# Side-chain changes in a minibinder against tRNA pseudouridine synthase A

An exposed strand edge with nonpolar side chains around it poses a double chemical problem. A binder has to replace the hydrogen bonds that the backbone makes with water, and it has to fit its own side chains against the uneven surface alongside. Here that site belongs to bacterial tRNA pseudouridine synthase A, and the binder is a 69-residue minibinder.

Target sequence: MPNVKLVLEYDGSNFCGWQYQPKMRTVQGEVERALKILLKEKVGLYVAGRTDAGVHAYGQISNFHTTVAVDTQIMPRKLNGILPHDVVVKEAEIVPEAFHARYDAVSRQYVYVLSRHPVAVGRGYAYFCKFPLDLEEMKSAALHFLGEHNYRAFCCSSTEDPHYLSRVEMIQWEDNGEKILLRVRANRFLRNMVRIMVGTLINVGRGALPASEIPVILASQKRVEAGYTAPPHGLFLEKVLYPESATSFARDALRDATPEEEAGALEAELAVDVN

Starting binder: MEVKVIDPKGELSEEEIERAVEVSLQIIEKYNLKSVTVFQGGKGVLFETKDGNFLAYLLTIAQMAELVQ

In silico complex, binder last:
């Protein structure tokens, strides 16, 4: 039975999250509706990571099984012709029948975007915090989240979960002068986890919480000790990772963060000297 | 300092510390970094770029050595 993997991008602003809910507009609902129209078959989607209401995605992964022969080279164009503009199929691929978007994924990577200034255009895709922020203290605080910890303090209080362990394998801080991008990669995320991490880091940045308190909050396992849940509009599910070496991920990130020097600049300097 | 090895629990041997420093210097040179900090008993590494950004990963010293191969 063909198994099809989709790479999805969506603007979460007008969705009540990924997960289907009766009488609510959800990403799953729109994608399943488009697939029923295209395939004339009702299919069920598996997903690598359920995103909350208002959360965006650049690279959500979903898969489904179908009885219909599919041309994955054309399928994204056909689906995008049916889908609303706030959901885009970027890629489609036939995968092994046993592939599961959730269970085969080894990690998920989110980016949270903070704006350094008030923003009108693009305000739905970055969170502006009105308080002055000590960014160096926030950077220092963020490093405490690296590794395997009990993240109960950074999980929505109403959630029932068999355990609260998460292994955060990467944290990236990028500041381009206009925005701060905080990236977090982990094997799993608890409900609201990144947003609560960000709200806690903002409390550090505004001087309400010392950076050294992050380990104490983690150890407390109490939601009330962590910060507020930051707005969803700054949060993007950036990508989902499947089995690959940890060194490959680090090598790629280092190359992207440290572009090669431009050899042409040296040649241009020498040319000027000749003239 | 370009390289720091932070091991308050004493989980790394002298030989592992020396290897971590050598590998870190090779990584700094290859990727033109500002600094490398090894922490969490040689299971975490912080790469700081010259523009003040950072990347922190869970990598062992052996995995760090793969970055310069």
């Amino acid at each position: 039975m063909p198994n099809v993997k989709l790479v999805l991008e969506y603007d979460g602003s007008n969705f009540c999250g990924w997960q289907y809910q009766p009488k609510m507009r959800t990403v799953q609902g729109e994608v399943e509706r488009a697939l029923k129209i295209l395939l004339k078959e009702k299919v069920g989607l598996y997903v690598a990571g359920r995103t909350d209401a208002g959360v965006h995605a650049y690279g959500q992964i979903s898969n489904f099984h179908t009885t219909v022969a599919v041309d994955t080279q054309i399928m994204p164009r056909k689906l995008n012709g049916i889908l609303p503009h706030d959901v885009v199929v970027k890629e489609a691929e036939i995968v092994p029948e046993a592939f599961h978007a959730r269970y085969d994924a080894v990690s998920r990577q989110y980016v949270y975007v903070l704006s350094r200034h008030p923003v009108a255009v693009g305000r739905g895709y970055a969170y502006f915090c009105k308080f002055p922020l000590d960014l160096e203290e926030m950077k220092s605080a963020a490093l405490h989240f690296l590794g395997e910890h009990n993240y109960r303090a950074f999980c929505c209080s109403s959630t029932e979960d068999p355990h609260y362990l998460s292994r955060v394998e990467m944290i990236q801080w990028e500041d381009n002068g206009e925005k701060i991008l905080l990236r977090v990669r982990a094997n799993r995320f608890l409900r609201n986890m990144v947003r609560i991490m960000v709200g806690t880091l903002i409390n550090v940045g505004r001087g309400a919480l010392p950076a050294s308190e992050i380990p104490v909050i983690l150890a407390s396992q109490k939601r009330v000790e962590a910060g507020y849940t930051a707005p969803p509009h700054g949060l993007f599910l950036e990508k989902v990772l499947y089995p690959e070496s940890a060194t490959s991920f680090a090598r790629d990130a280092l190359r992207d963060a440290t572009p090669e020097e431009e050899a042409g600049a040296l040649e241009a300097e020498l040319a000027v000297d000749v003239n | 300092m370009e390289v720091k090895v932070i091991d308050p629990k004493g989980e790394l041997s002298e030989e592992e510390i020396e290897r971590a420093v050598e590998v870190s210097l090779q990584i700094i040179e290859k990727y033109n970094l500002k600094s490398v900090t090894v922490f969490q008993g040689g299971k975490g590494v912080l790469f700081e770029t010259k523009d003040g950004n950072f990347l922190a990963y869970l990598l062992t010293i052996a995995q760090m050595a793969e970055l310069v191969q």

All structures here are computed rather than measured, as is every verdict on whether a change strengthens, weakens or preserves binding.

In the starting model, the binder's fourth strand pairs with the target strand running through Glu169, Ile171 and Trp173. Each mutant is made from the running best and compared with it, beginning with the starting binder.

## G52Q

Binder Gly52, in the fourth strand, makes a hydrogen bond from its backbone to target Lys139. The G52Q change seems to hurt predicted binding, so glycine stays.

The mutant cannot be placed reliably on the target, which leaves no contacts to interpret. Glycine may allow a backbone shape or a close approach that glutamine cannot manage.

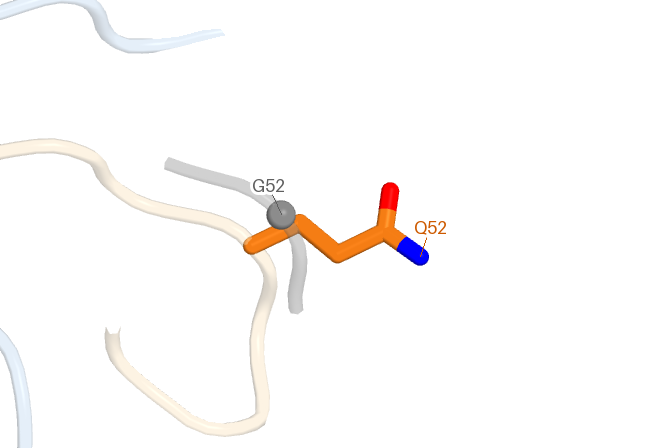
G52Q, with the old side chain gray and the new one orange; target residues are blue in these close-ups, though none is near enough to draw here. Only one of the repeated predictions is pictured each time, with dashes for its possible hydrogen bonds; a bond that most other predictions lack is treated as absent in the text.

## F54W

Binder Phe54, on the same strand, rests against target Lys139, Leu143, Ile171 and Trp173, and pairs with the Trp173 backbone. For F54W, the predicted outcome is essentially no change in affinity, and phenylalanine is retained.

Tryptophan keeps the backbone bond and the contacts with Lys139 and Leu143, while trading the packing on Ile171 and Trp173 for target Ser140. One large aromatic ring can apparently stand in for another.

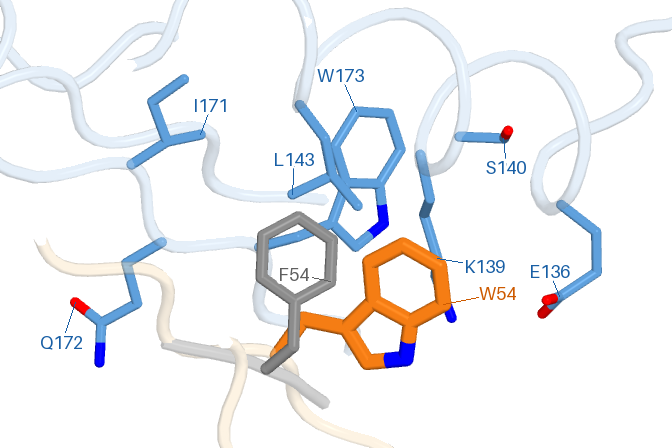
F54W among target Lys139, Ser140, Leu143, Ile171 and Trp173.

## Q63A

Binder Gln63 lies in the second helix and only grazes target Ala246 and Thr247. Following Q63A, predicted affinity decreases relative to the running best, and the change is dropped.

No dependable bound arrangement emerges, and glutamine's faint contacts do not explain the loss.

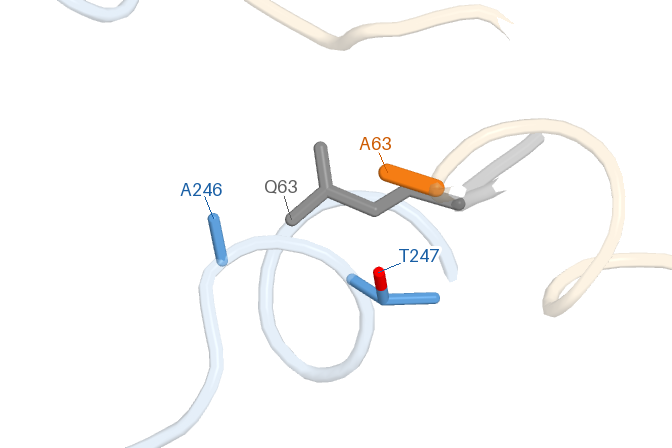
Q63A beside target Ala246 and Thr247.

## Y57E

Binder Tyr57 projects from the fourth strand onto target Met170, Ala250 and Ala253. In the presence of Y57E, modelled binding appears greatly enhanced, and this mutant becomes the running best.

Glu57 lies against target Met170, Ser248 and Phe249 and forms hydrogen bonds to the backbone of Phe249 and Ala250. Those two residues begin a helix. A helix's first turn has unpaired NH groups and a partial positive charge, both well suited to a carboxylate, which probably explains the gain.

The surroundings adjust too. Binder Phe47 picks up target Ala250, and binder Leu55 picks up Met170 and Phe249. Binder Leu33 and Leu59 lose their packing on target Leu254 and Ala246, respectively, and binder Glu66 loses its hydrogen bond to target Thr247.

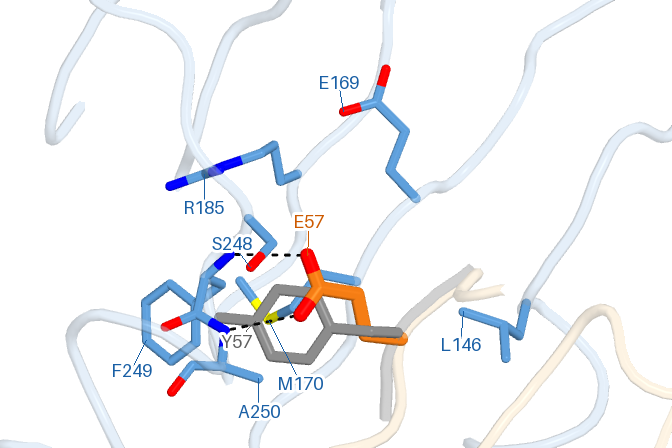
Y57E with target Met170, Ser248, Phe249 and Ala250.

## F54T

This change puts a small, polar threonine in place of binder Phe54, whose ring spans target Lys139, Leu143, Ile171 and Trp173. With F54T applied, binding is expected to be reduced, so Phe54 stays.

Thr54 keeps the backbone bond to Trp173 but none of the packing. Threonine generally suits strands, so the likely cost is the nonpolar surface it leaves uncovered.

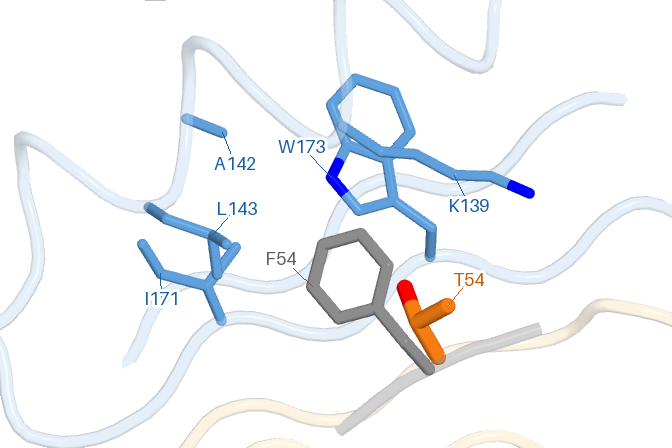
F54T facing target Lys139, Ala142, Leu143, Ile171 and Trp173.

## A56M

Binder Ala56 sits in the fourth strand, bonded backbone to backbone with target Ile171. The A56M change seems to weaken binding in the prediction and is not kept.

Methionine preserves that bond and reaches target Ala142, Leu143, Leu146 and Ile171. However, binder Phe54 loses Leu143 and Ile171. Side chains two apart on a strand point the same way, so the methionine plausibly competes with the ring for space.

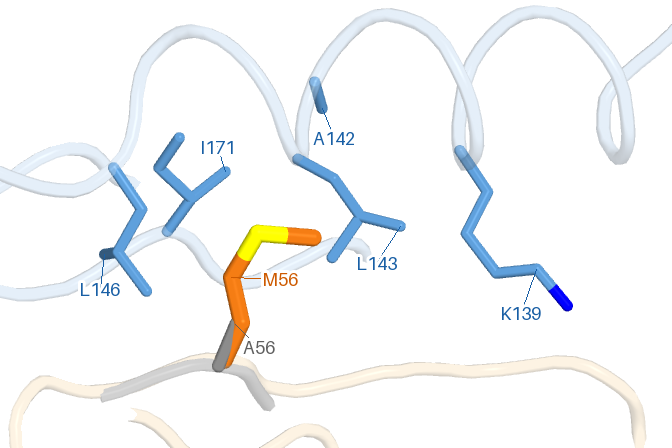
A56M near target Ala142, Leu143, Leu146 and Ile171.

## A56S

Serine adds just a hydroxyl to binder Ala56, the backbone partner of target Ile171. The predicted outcome of A56S is a large loss of affinity, and alanine remains.

The mutant has no trustworthy docked structure, so any reason is tentative. A hydroxyl facing this nonpolar patch may give up water without finding a new partner. Together with the methionine result, this suggests a position that needs to be both small and nonpolar.

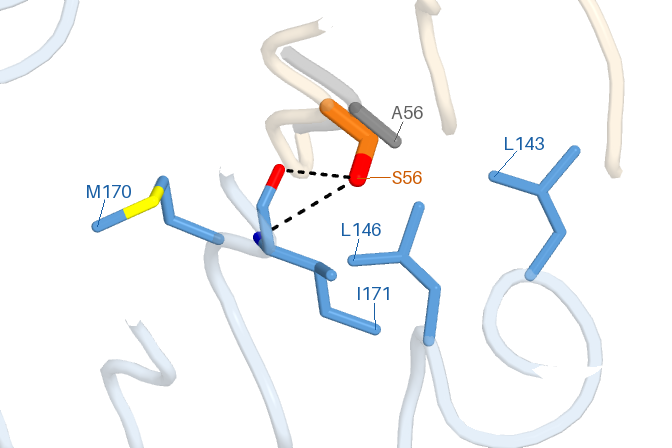
A56S with target Leu143, Leu146, Met170 and Ile171.

## Q40W

Binder Gln40, in a loop, forms a hydrogen bond to the backbone of target Leu146. After Q40W, computed affinity stays about level with the running best, which keeps its glutamine.

Tryptophan leans on target Leu146 and Gly147, and the binder shifts. Binder Glu57 gains a salt bridge to target Arg185 but loses its Ser248 contact and its bond to Phe249, while binder Phe47 leaves Ala250. Target Arg251 gains a hydrogen bond from the backbone of binder Glu66, along with a like-charged neighbour in binder Lys30. These gains and losses may simply cancel.

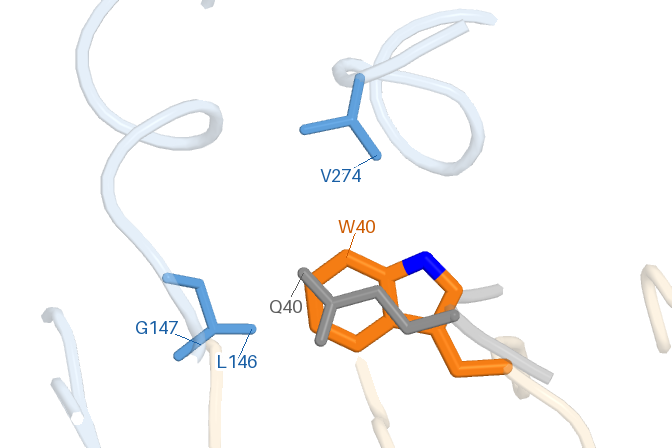
Q40W alongside target Leu146, Gly147 and Val274.

## F54W with Glu57 in place

Tryptophan again replaces binder Phe54 over target Lys139, Leu143, Ile171 and Trp173, now in the binder carrying Y57E. With F54W present, predicted binding appears unaffected, and the running best stands.

This time the ring covers Lys139, Ala142, Ile171 and Trp173 of the target, with the strand pairing intact. Lys139 gains a salt bridge to binder Glu48 and loses its bond to binder Gly52. The patch seems to accept either aromatic without rewarding the extra bulk.

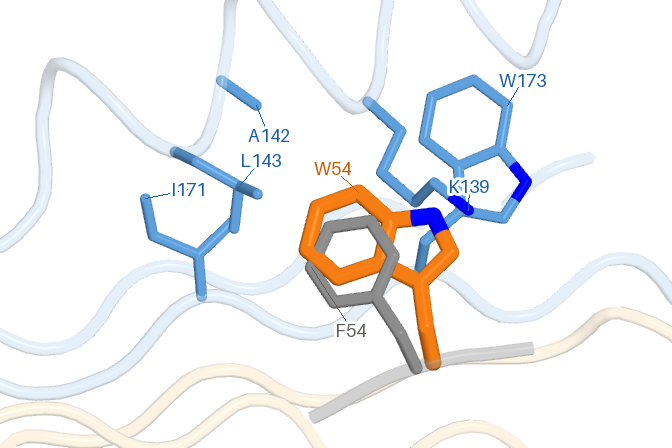
F54W against target Lys139, Ala142, Leu143, Ile171 and Trp173.

## F47M

Binder Phe47, in the third strand, contacts target Ala250 and Leu254. With F47M applied, binding is predicted to be roughly maintained, and the change is not carried forward.

Methionine only brushes Ala250. Since most of the packing disappears at no evident cost, this ring probably contributes less than Phe54 does.

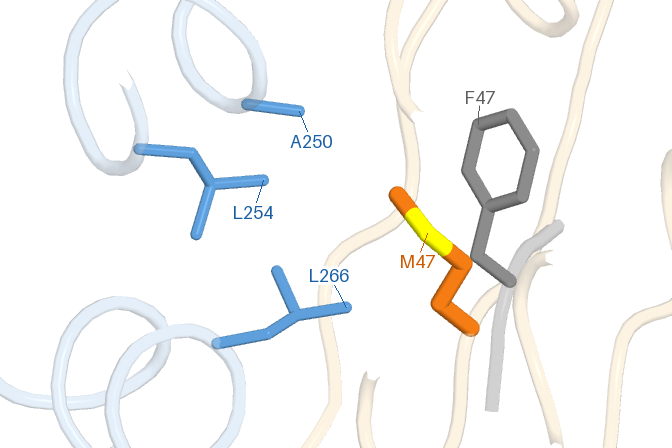
F47M near target Ala250, Leu254 and Leu266.

## F54D

Aspartate brings a short, charged side chain to where binder Phe54 covers target Lys139, Leu143, Ile171 and Trp173. The F54D change seems to hurt modelled binding and is set aside.

Asp54 retains the Trp173 backbone bond but packs only against Lys139, and it sits near the negative charge of target Glu136. Repulsion may contribute, although neutral threonine also loses ground, so missing packing could be reason enough.

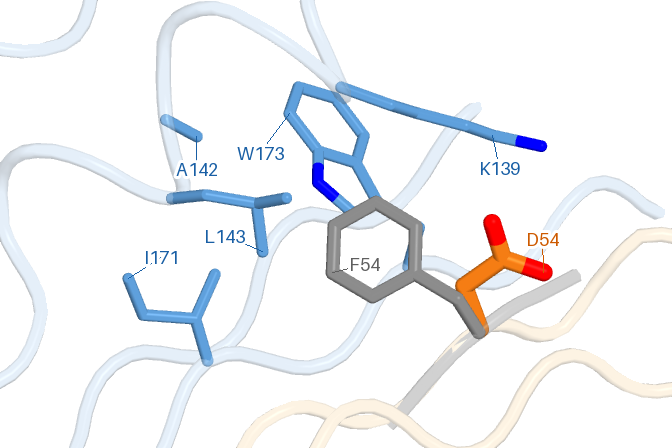
F54D amid target Lys139, Ala142, Leu143, Ile171 and Trp173.

## E2K

Binder Glu2, in the N-terminal loop, has no consistent contact with the target. For E2K, the predicted outcome is a gain of affinity, and the running best now carries E2K/Y57E.

Lys2 makes only glancing contact with target Glu269 and Ala271, while binder Met1 settles against Ala271. The target's C-terminal tail is acidic, so swapping a negative charge for a positive one may ease its approach. No salt bridge from Lys2 appears to support that inference directly.

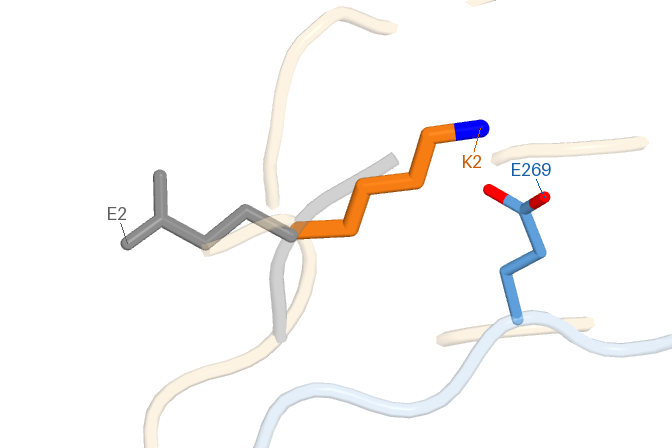
E2K near target Glu269, with the previous binder overlaid on the new pose.

## E57L

Binder Glu57 touches target Met170, Ser248 and Phe249 and bonds to the backbone of Phe249 and Ala250. Following E57L, computed affinity falls below that of the running best, so glutamate stays.

Leucine fits against Met170, Phe249 and Ala250, but its side chain cannot form hydrogen bonds. Nearby packing is reshuffled, with binder Leu55, for example, leaving Phe249 and Ala250 for target Ala253. Tyrosine and leucine both offer packing here and both trail glutamate, which points to the bonds at the helix start as the difference.

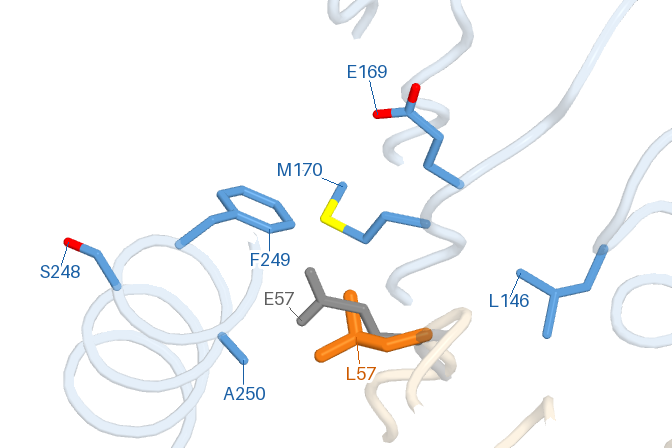
E57L beside target Met170, Ser248, Phe249 and Ala250.

## F54E

Glutamate, one carbon longer than aspartate, replaces the binder Phe54 ring that lies on target Lys139, Leu143, Ile171 and Trp173. In the presence of F54E, predicted binding appears diminished, and Phe54 is kept.

Like aspartate, Glu54 holds on to the backbone bond and the Lys139 contact, loses the other packing and approaches target Glu136. Extra reach apparently cannot replace an aromatic face.

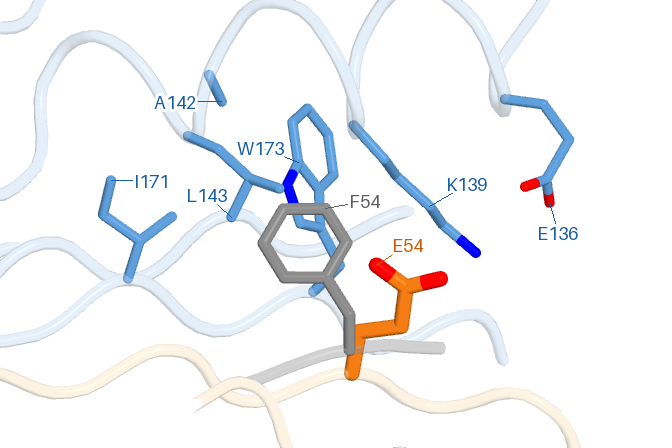
F54E with target Glu136, Lys139, Leu143, Ile171 and Trp173.

## What the predictions favor

The best design overall is E2K/Y57E, predicted to bind far better than the starting binder.

Final binder: MKVKVIDPKGELSEEEIERAVEVSLQIIEKYNLKSVTVFQGGKGVLFETKDGNFLAELLTIAQMAELVQ

Its interface is modelled with confidence and includes the target's tail. Binder Val3 and Val5 pair with the backbone of target Ala271 and Asp273, while binder Ile17, Val21 and Leu25 together cover target Leu270, Val272 and Val274. No mutant tests these binder positions.

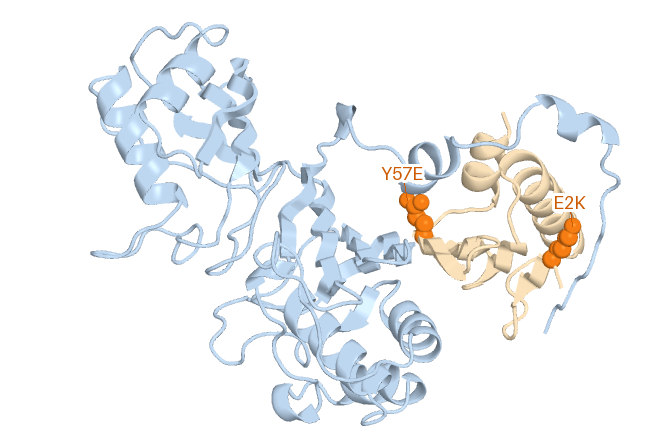
The final complex, with the target pale blue, the binder pale orange and the side chains that differ from the start as orange spheres.

The predictions favor a binder strand paired with target Glu169, Ile171 and Trp173 through binder positions 58, 56 and 54. Along it, they prefer a large aromatic at 54, a small nonpolar alanine at 56, and a glutamate at 57 that can bond to the start of the target helix. Near the acidic tail, lysine is favored over glutamate at binder position 2. Positions 40 and 47 look more forgiving, on the evidence of one change each.

The same predictions argue against threonine or an acid at 54, added bulk or a hydroxyl at 56, and side chains at 57 that offer packing alone. They also favor keeping binder Gly52 and Gln63, though the contacts leave the reasons open.